# Side-chain requirements for a minibinder against a Eubacterium DUF4279 protein

The chosen site on the DUF4279 domain-containing protein from Eubacterium poses a mixed chemical problem. Its strands display aromatic rings among charged side chains, while a neighbouring loop offers aliphatic groups and backbone polar atoms. A binder must cover nonpolar surface without leaving polar groups unpartnered. No binder described here has been made or assayed; all structures and binding effects are computed.

Target sequence: MEDQTLTKCFTYFRMVGIFDPDTISEMLELEPEDSSKIGDIGITGIKFKSADWNYGYCYDYDVDVDKQMRKTIAPLMSKIDILNKIKKTYDVEFYLEVVPTVVYGESTPCLAPSLDVMKFCCDTQTKLDIDLYVDIPDSIYANIKSNW

Starting design, a 75-residue helical minibinder: DEEDEDETDDELFERVRRRVFAALLDLVRRLGASAVGAVDYKFHRLLKNIDNRSLRARLKLVYTTQERAALIAAN

Here is the predicted structure of the unmutated complex.
């Protein structure tokens, strides 16, 4: 009687722009969840014009999204000066990525960042990016009118 | 914004869908039964690197209605 297939969310910090991800890891003394380099080939067959550095992946089935955001940024809270130096040194954008998957028929999560999370984002010029997924049973999708 | 006249939006969608599905299937084969979170993350990461908004929206819809369940069942 597990509720593990229910609505869930993951969060992570994303740095994207013109940089070497290995240099970012060295400056922050943190290892990313994953990264990509300028020149890597994307899924469309086009070479990336930007690098990215993705950190602090956190997921939870009991969808307390603010708690997840706080877990993602906790190690970064001591790195604000370094993050701002990176932003001044490189052409780069920072995102706090919030990726809920809402299961059809379930309650939706509260997407309410605390003031601490918002302050971190303001202090580092980090944009909040919510990438919402809705998990729709195939039977419901098949009932959508075919002329649409 | 001015694409090749020979590739329709549907043809582009099918080409990219095939590549995305292949990448996710490889991940499922490597990770086995515990793959669900990793597949969701990988799909999101692949889409984040696609600049075409309508293509991303179509891929998200197909993923959430069809491909995700099929990928999970394939292991």
């Amino acid at each position: 009687m597990e509720d593990q297939t229910l609505t869930k969310c993951f969060t992570y910090f994303r740095m994207v722009g013109i940089f070497d991800p290995d240099t970012i890891s060295e400056m922050l003394e943190l290892e990313p969840e994953d990264s990509s380099k300028i020149g890597d080939i994307g899924i469309t067959g086009i070479k990336f014009k930007s690098a990215d550095w993705n950190y602090g992946y956190c997921y939870d089935y009991d969808v307390d999204v603010d708690k997840q955001m706080r877990k993602t940024i906790a190690p970064l809270m001591s790195k604000i000066d370094i993050l701002n130096k990176i932003k001044k040194t490189y052409d780069v954008e920072f995102y706090l990525e919030v990726v809920p998957t809402v299961v059809y028929g379930e309650s939706t999560p509260c997407l309410a960042p605390s003031l601490d999370v918002m302050k971190f984002c303001c202090d580092t010029q980090t944009k909040l990016d919510i990438d919402l997924y809705v998990d729709i049973p195939d039977s419901i999708y098949a009932n959508i009118k075919s002329n649409w | 914004d001015e694409e090749d006249e020979d590739e329709t939006d549907d043809e582009l969608f099918e080409r990219v869908r095939r590549r995305v599905f292949a990448a996710l299937l490889d991940l499922v084969r490597r990770l086995g039964a515990s793959a669900v979170g990793a597949v969701d993350y990988k799909f999101h990461r692949l889409l984040k690197n696609i600049d075409n908004r309508s293509l991303r929206a179509r891929l998200k819809l197909v993923y959430t209605t069809q491909e995700r369940a099929a990928l999970i069942a394939a292991n």

Each variant is compared with the template, the best design so far. Mutations are always in the binder.

## Helix 2 and the margins of the interface

The first variant combines D40R, L46F and I50N. Binder D40 forms a salt bridge with target K8, L46 packs against target I43, and I50 against I43 and T44. The interaction is predicted to lose much of its strength. No reliable binding arrangement emerges, so charge reversal near K8, added bulk and lost hydrophobicity all remain possible causes.

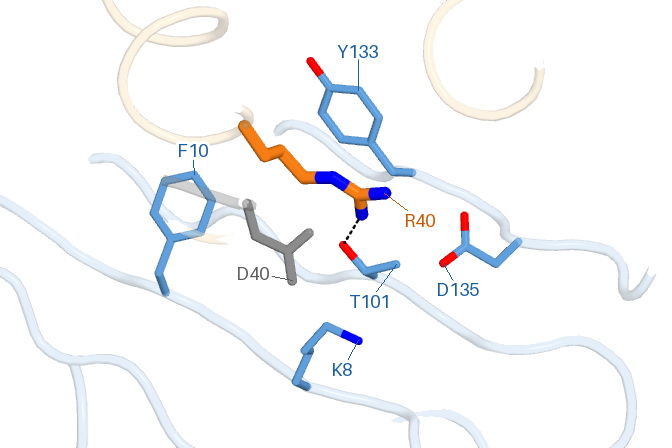
D40R near target K8, F10, T101, Y133 and D135, with the old side chain gray, the new one orange and target residues blue. Throughout, dashed lines are the polar contacts of just the one model drawn; the description keeps to bonds found in a majority of the models.

L61A shortens a helix 3 side chain that rests on target Y141. Modelled binding shows essentially no change from the template. A61 makes no lasting contact, and binder T64 and T65 leave target V134 and Y141, respectively, suggesting that this edge contributes little.

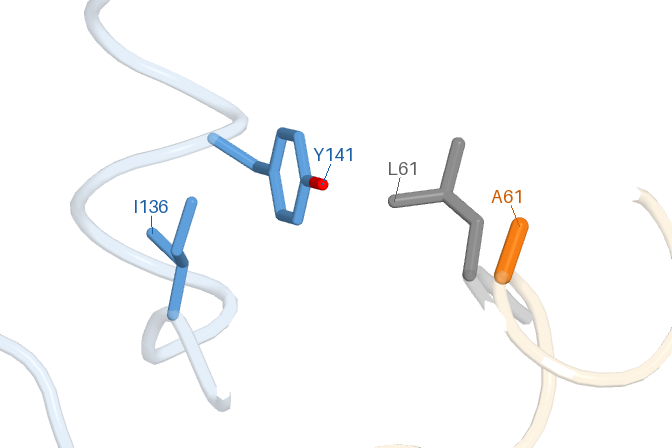
L61A beside target I136 and Y141.

R53E reverses a helix 3 charge that has no persistent target partner. The variant is predicted to be a better binder and becomes the template. E53 also lacks a partner, so contacts do not explain the gain.

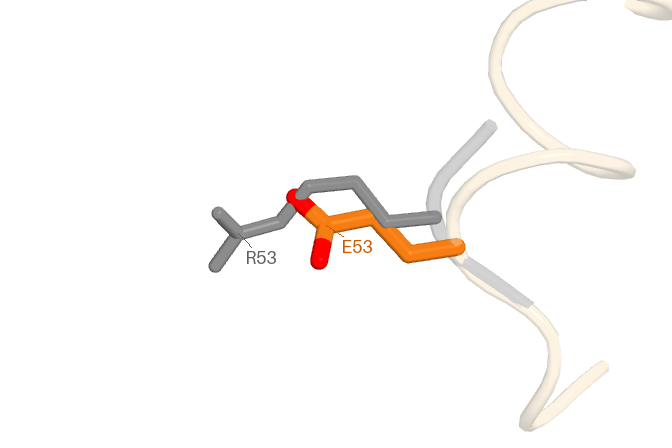
R53E, with no target residue close enough to draw.

D26E lengthens a helix 1 acid with no stable target contact. The interaction is expected to keep about the same strength, and the template stands. E26 stays off the target, while the salt bridge from binder D40 to target K8 disappears, hinting that it is dispensable.

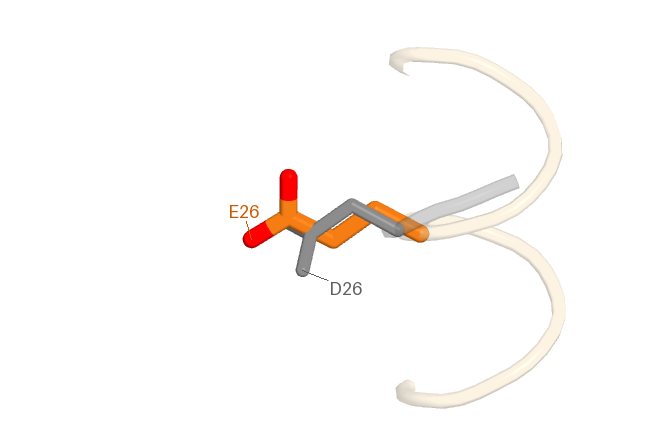
D26E, with no target residue within drawing range.

## The target's aromatic patch and I43 loop

D1E, Y41K and I50L are introduced together. Binder D1 has no regular partner; Y41 lies against target F10, Y12, E33, D34 and Y57, donating a hydrogen bond to D34; I50 touches target I43 and T44. The prediction is a regression from the template. E1 remains free, K41 retains only F10 and Y57, and L50 only T44. A flexible lysine plausibly covers the aromatic patch less well than a ring, although the loss cannot be assigned to one mutation.

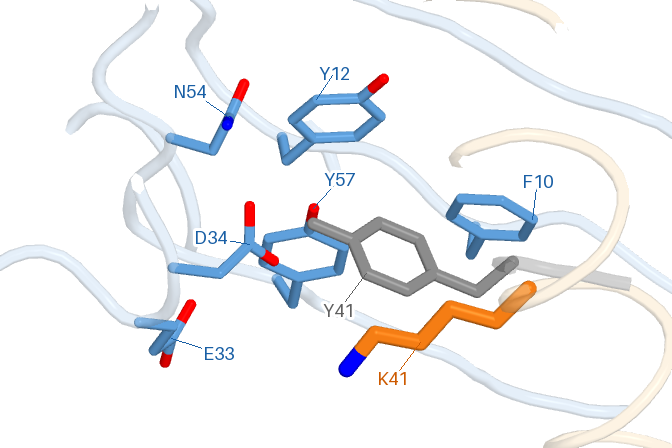
Y41K among target F10, Y12, E33, D34, N54 and Y57.

In the R45K/L46I variant, the original arginine packs on target Y12 and N54 and pairs with D34 and D52 near the like-charged R14, while the leucine meets target I43. Computationally, this is probably a neutral change, and it is not retained. K45 keeps the packing and the D34 salt bridge, and I46 still meets I43. Preserving charge and hydrophobicity appears sufficient here, even without the D52 pairing.

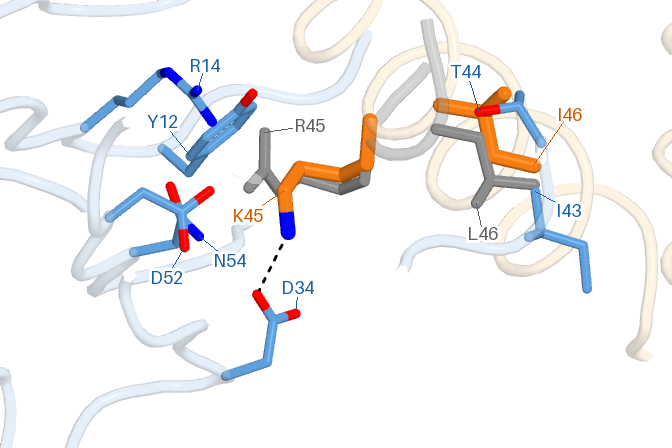
R45K and L46I with target Y12, R14, D34, I43, T44, D52 and N54.

L46E and L61E replace two leucines, the first touching target I43 and the second now without a steady partner. The interaction gains predicted strength, and both mutations enter the template. E46 packs against target G42 and I43 and hydrogen-bonds to the I43 backbone, as binder R19 gives up its own bond there. E61 makes no lasting contact. The new backbone bond may help, but neither mutation is tested alone.

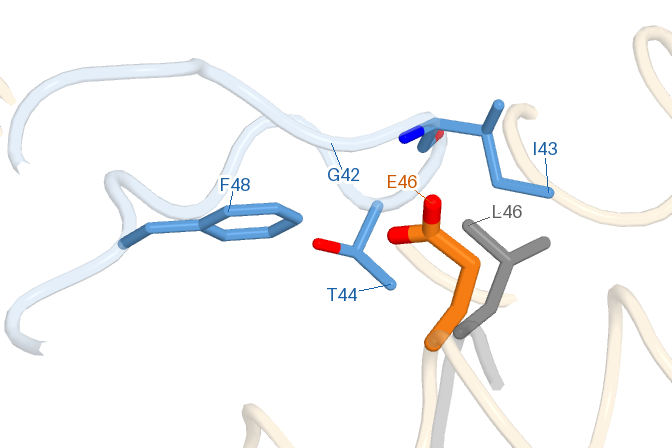
L46E beside target G42, I43, T44 and F48.

A23L enlarges a helix 1 residue that now touches target I43. Modelled binding regresses from the template. L23 still touches I43, and binder R19 recovers its bond to that backbone. The contacts offer no clear explanation, though the larger side chain may crowd the loop.

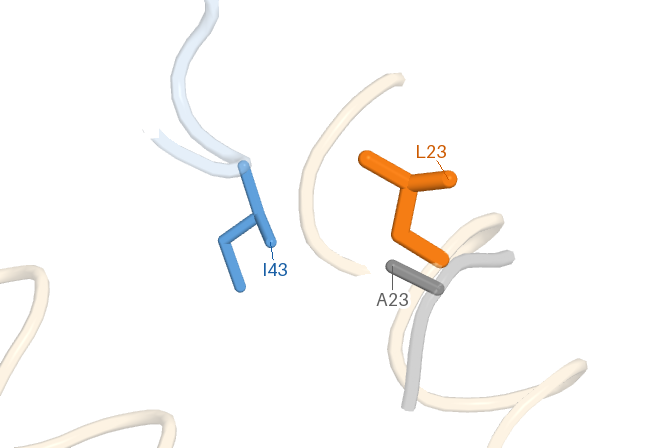
A23L against target I43.

## Contacts around target Y133 and T44

L55F and K60F place aromatic rings on helix 3. Binder L55 only grazes target I46, whereas K60 forms a salt bridge with target D131, bonds to the L132 backbone and packs on Y133. The variant is predicted to be a far worse binder. F55 finds no steady partner, and F60 keeps only Y133. Losing the lysine's polar interactions is a likely cause, though F55 may contribute.

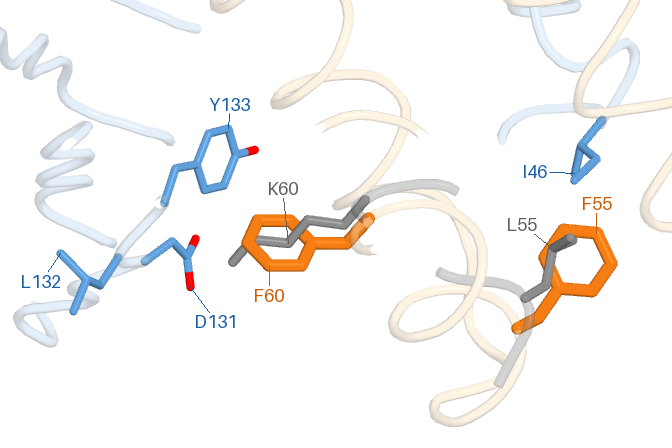
K60F and L55F with target I46, D131, L132 and Y133.

E46K and Y63I alter the glutamate bound to the target's G42–I43 segment and a tyrosine resting on target Y133. The computed interaction weakens sharply, and the binder cannot be placed with confidence. Lysine cannot accept a backbone hydrogen bond as glutamate can, but leucine at 46 is tolerated without one, so the positive charge or the missing ring at 63 may matter more.

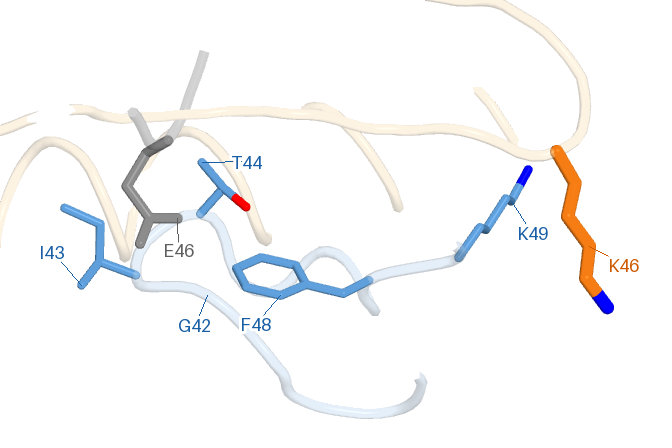
E46K, laid onto the template's pose, near target G42, I43, T44, F48 and K49.

I50Q makes a binder loop residue polar where it packs against target T44 and I46. The predicted result is a large regression. Q50 keeps I46 but loses T44, and farther away binder F43 leaves target Y133. This single mutation suggests a need for isoleucine's branched, nonpolar shape, consistent with the earlier variants carrying asparagine or leucine here.

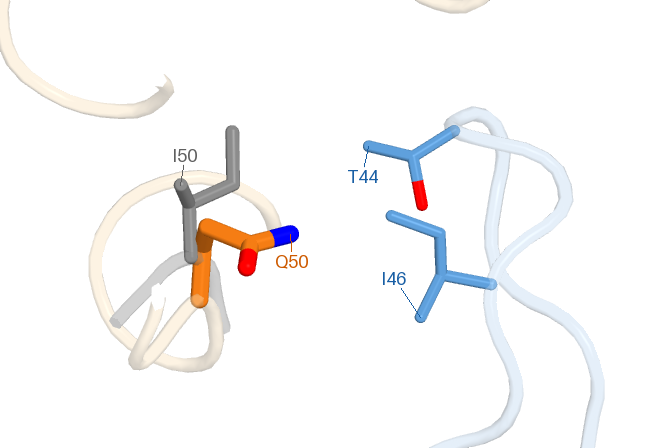
I50Q beside target T44 and I46.

V16P replaces a helix 1 valine that packs on target T44. The variant is expected to be a much poorer binder. P16 has no stable target contact, and binder L24 leaves target I43. Proline lacks the amide hydrogen needed within a helix, so it probably distorts helix 1 as well as removing a contact.

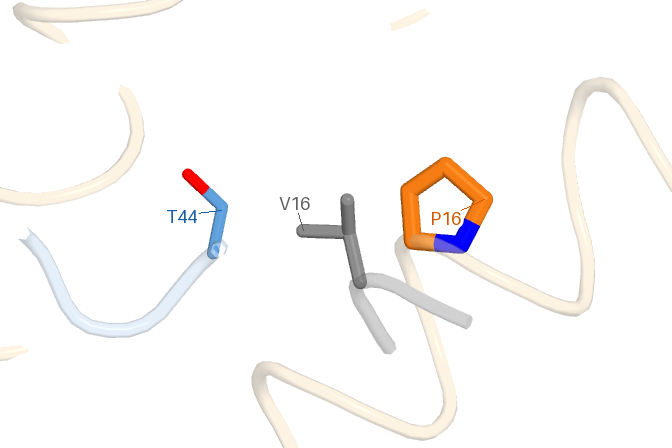
V16P next to target T44.

## Helix 2 across the target's strands

A38M, Y41F and E46L come as a set. Binder A38 brushes target Y57; Y41 contacts target F10, Y12 and Y57 and bonds to D34; E46 holds the target's G42–I43 segment. The interaction is predicted to gain strength, and this variant becomes the template. The binder shifts: M38 reaches target F10, F41 trades D34 for V99 while keeping its aromatic neighbours, and the restored L46 packs on I43. Binder V16 also gains target I46, and V36 gains D135. Broader nonpolar packing may outweigh the lost hydrogen bonds, but the credit belongs to the set.

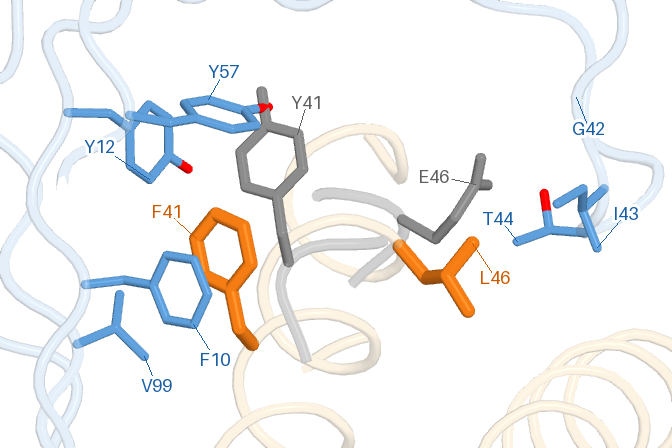
Y41F and E46L with target F10, Y12, G42, I43, T44, Y57 and V99.

D40S, R45Q and R68S each remove a charge. Binder D40 now bonds to target T101 and packs on T101 and Y133; R45 touches target Y12, bonds to Y57 and pairs with D34 and D52; R68 pairs with target D135. Modelled binding falls back from the template. The binder shifts again, with S40 bonding to D135 instead of T101, Q45 keeping only Y57, and S68 losing contact. The missing salt bridges are a plausible cause, in keeping with the earlier tolerance of lysine at 45.

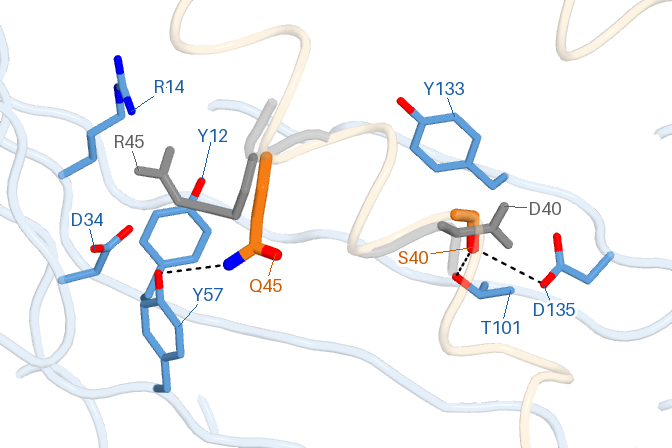
R45Q and D40S among target Y12, R14, D34, Y57, T101, Y133 and D135.

F41M and K48L replace the ring lying on target F10, Y12, Y57 and V99 and the lysine paired with target E97 and D129. This is probably a worse binder, by prediction. M41 touches only F10 and Y59, and binder M38 leaves F10. L48 keeps the backbone bond and packing that K48 makes with target R14, but can only rest against E97. Reduced aromatic coverage, lost charge pairing or both could be responsible.

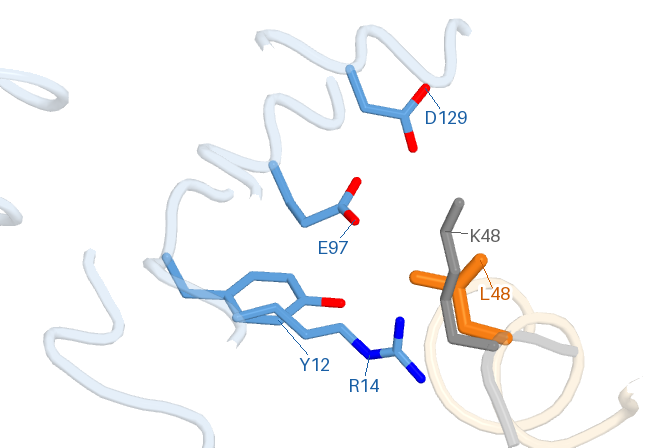
K48L near target Y12, R14, E97 and D129.

H44K replaces a histidine that hydrogen-bonds to target Y12 and D131 and packs on Y12 and V99. The interaction loses a great deal of predicted strength. K44 forms salt bridges with target E97, D129 and D131 but abandons Y12, while binder F41 loses V99 and R45 loses its bond to Y57. Added charge pairs apparently cannot replace a compact ring that both packs and hydrogen-bonds.

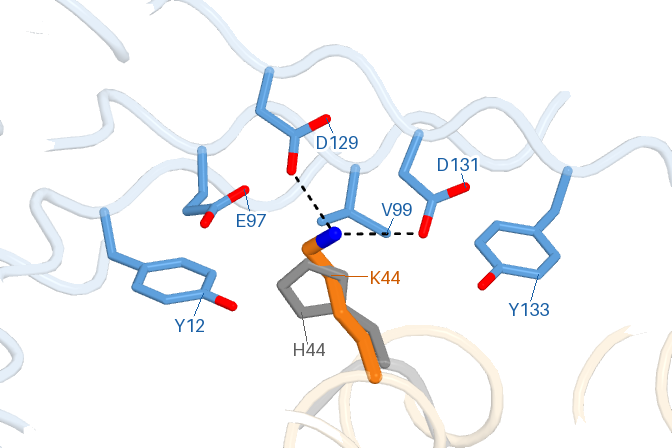
H44K among target Y12, E97, V99, D129, D131 and Y133.

S34A removes a hydroxyl from a helix 2 residue with no persistent target contact. Computed binding is about unchanged, and the template stands. A34 likewise has no partner, which likely explains the indifference.

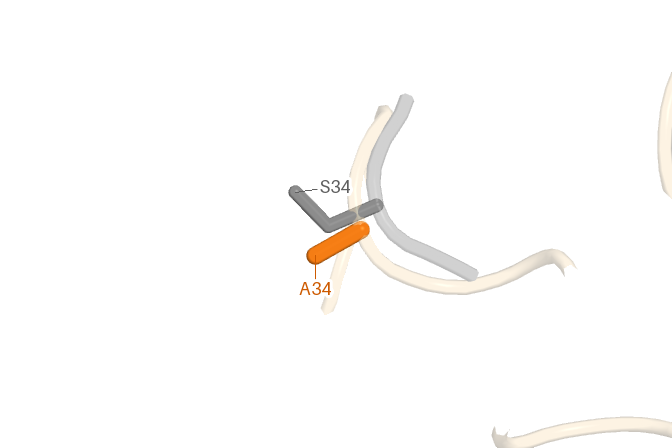
S34A, with no target residue near enough to show.

## The assembled interface

The best design is the A38M/Y41F/E46L variant, which inherits R53E and L61E and returns position 46 to its original leucine. It is predicted to bind far better than the starting design, with a confidently modelled interface.

Final sequence: DEEDEDETDDELFERVRRRVFAALLDLVRRLGASAVGMVDFKFHRLLKNIDNESLRARLKEVYTTQERAALIAAN

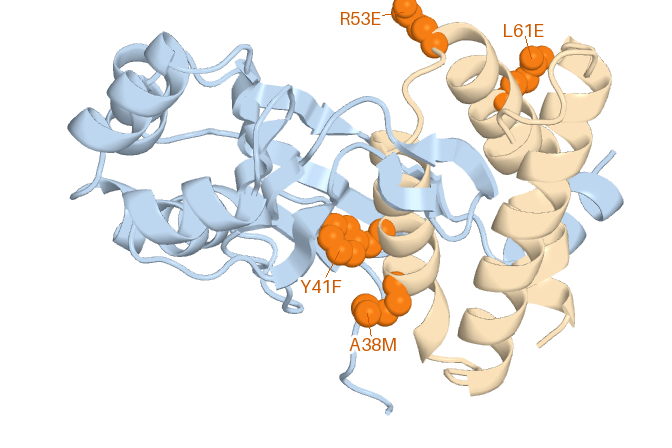
The final complex, with the target pale blue, the binder pale orange and side chains that differ from the start as orange spheres.

Across the target's strands, the predictions favor histidine at binder position 44, spanning target Y12 and D131, and an aromatic ring at 41, accompanied by methionine at 38, over the patch around target F10. They also favor positive residues facing the target's acids: binder 45 toward D34 and D52, 48 toward E97 and D129, 60 toward D131 and 68 toward D135. Binder F43 and Y63 cover target Y133. Support for these charges, and for positions 38, 41 and 63, comes from combined mutations, and F43 is never varied.

At the target loop, the predictions favor binder V16 and I50 against T44 and I46, and a small residue at 23. Position 46 accommodates leucine, isoleucine or glutamate, while 26, 34 and 61 appear permissive. Glutamate is preferred to arginine at 53 for reasons the contacts do not reveal. The clearest changes to avoid are proline at 16, glutamine at 50, leucine at 23 and lysine at 44, even though that lysine adds salt bridges.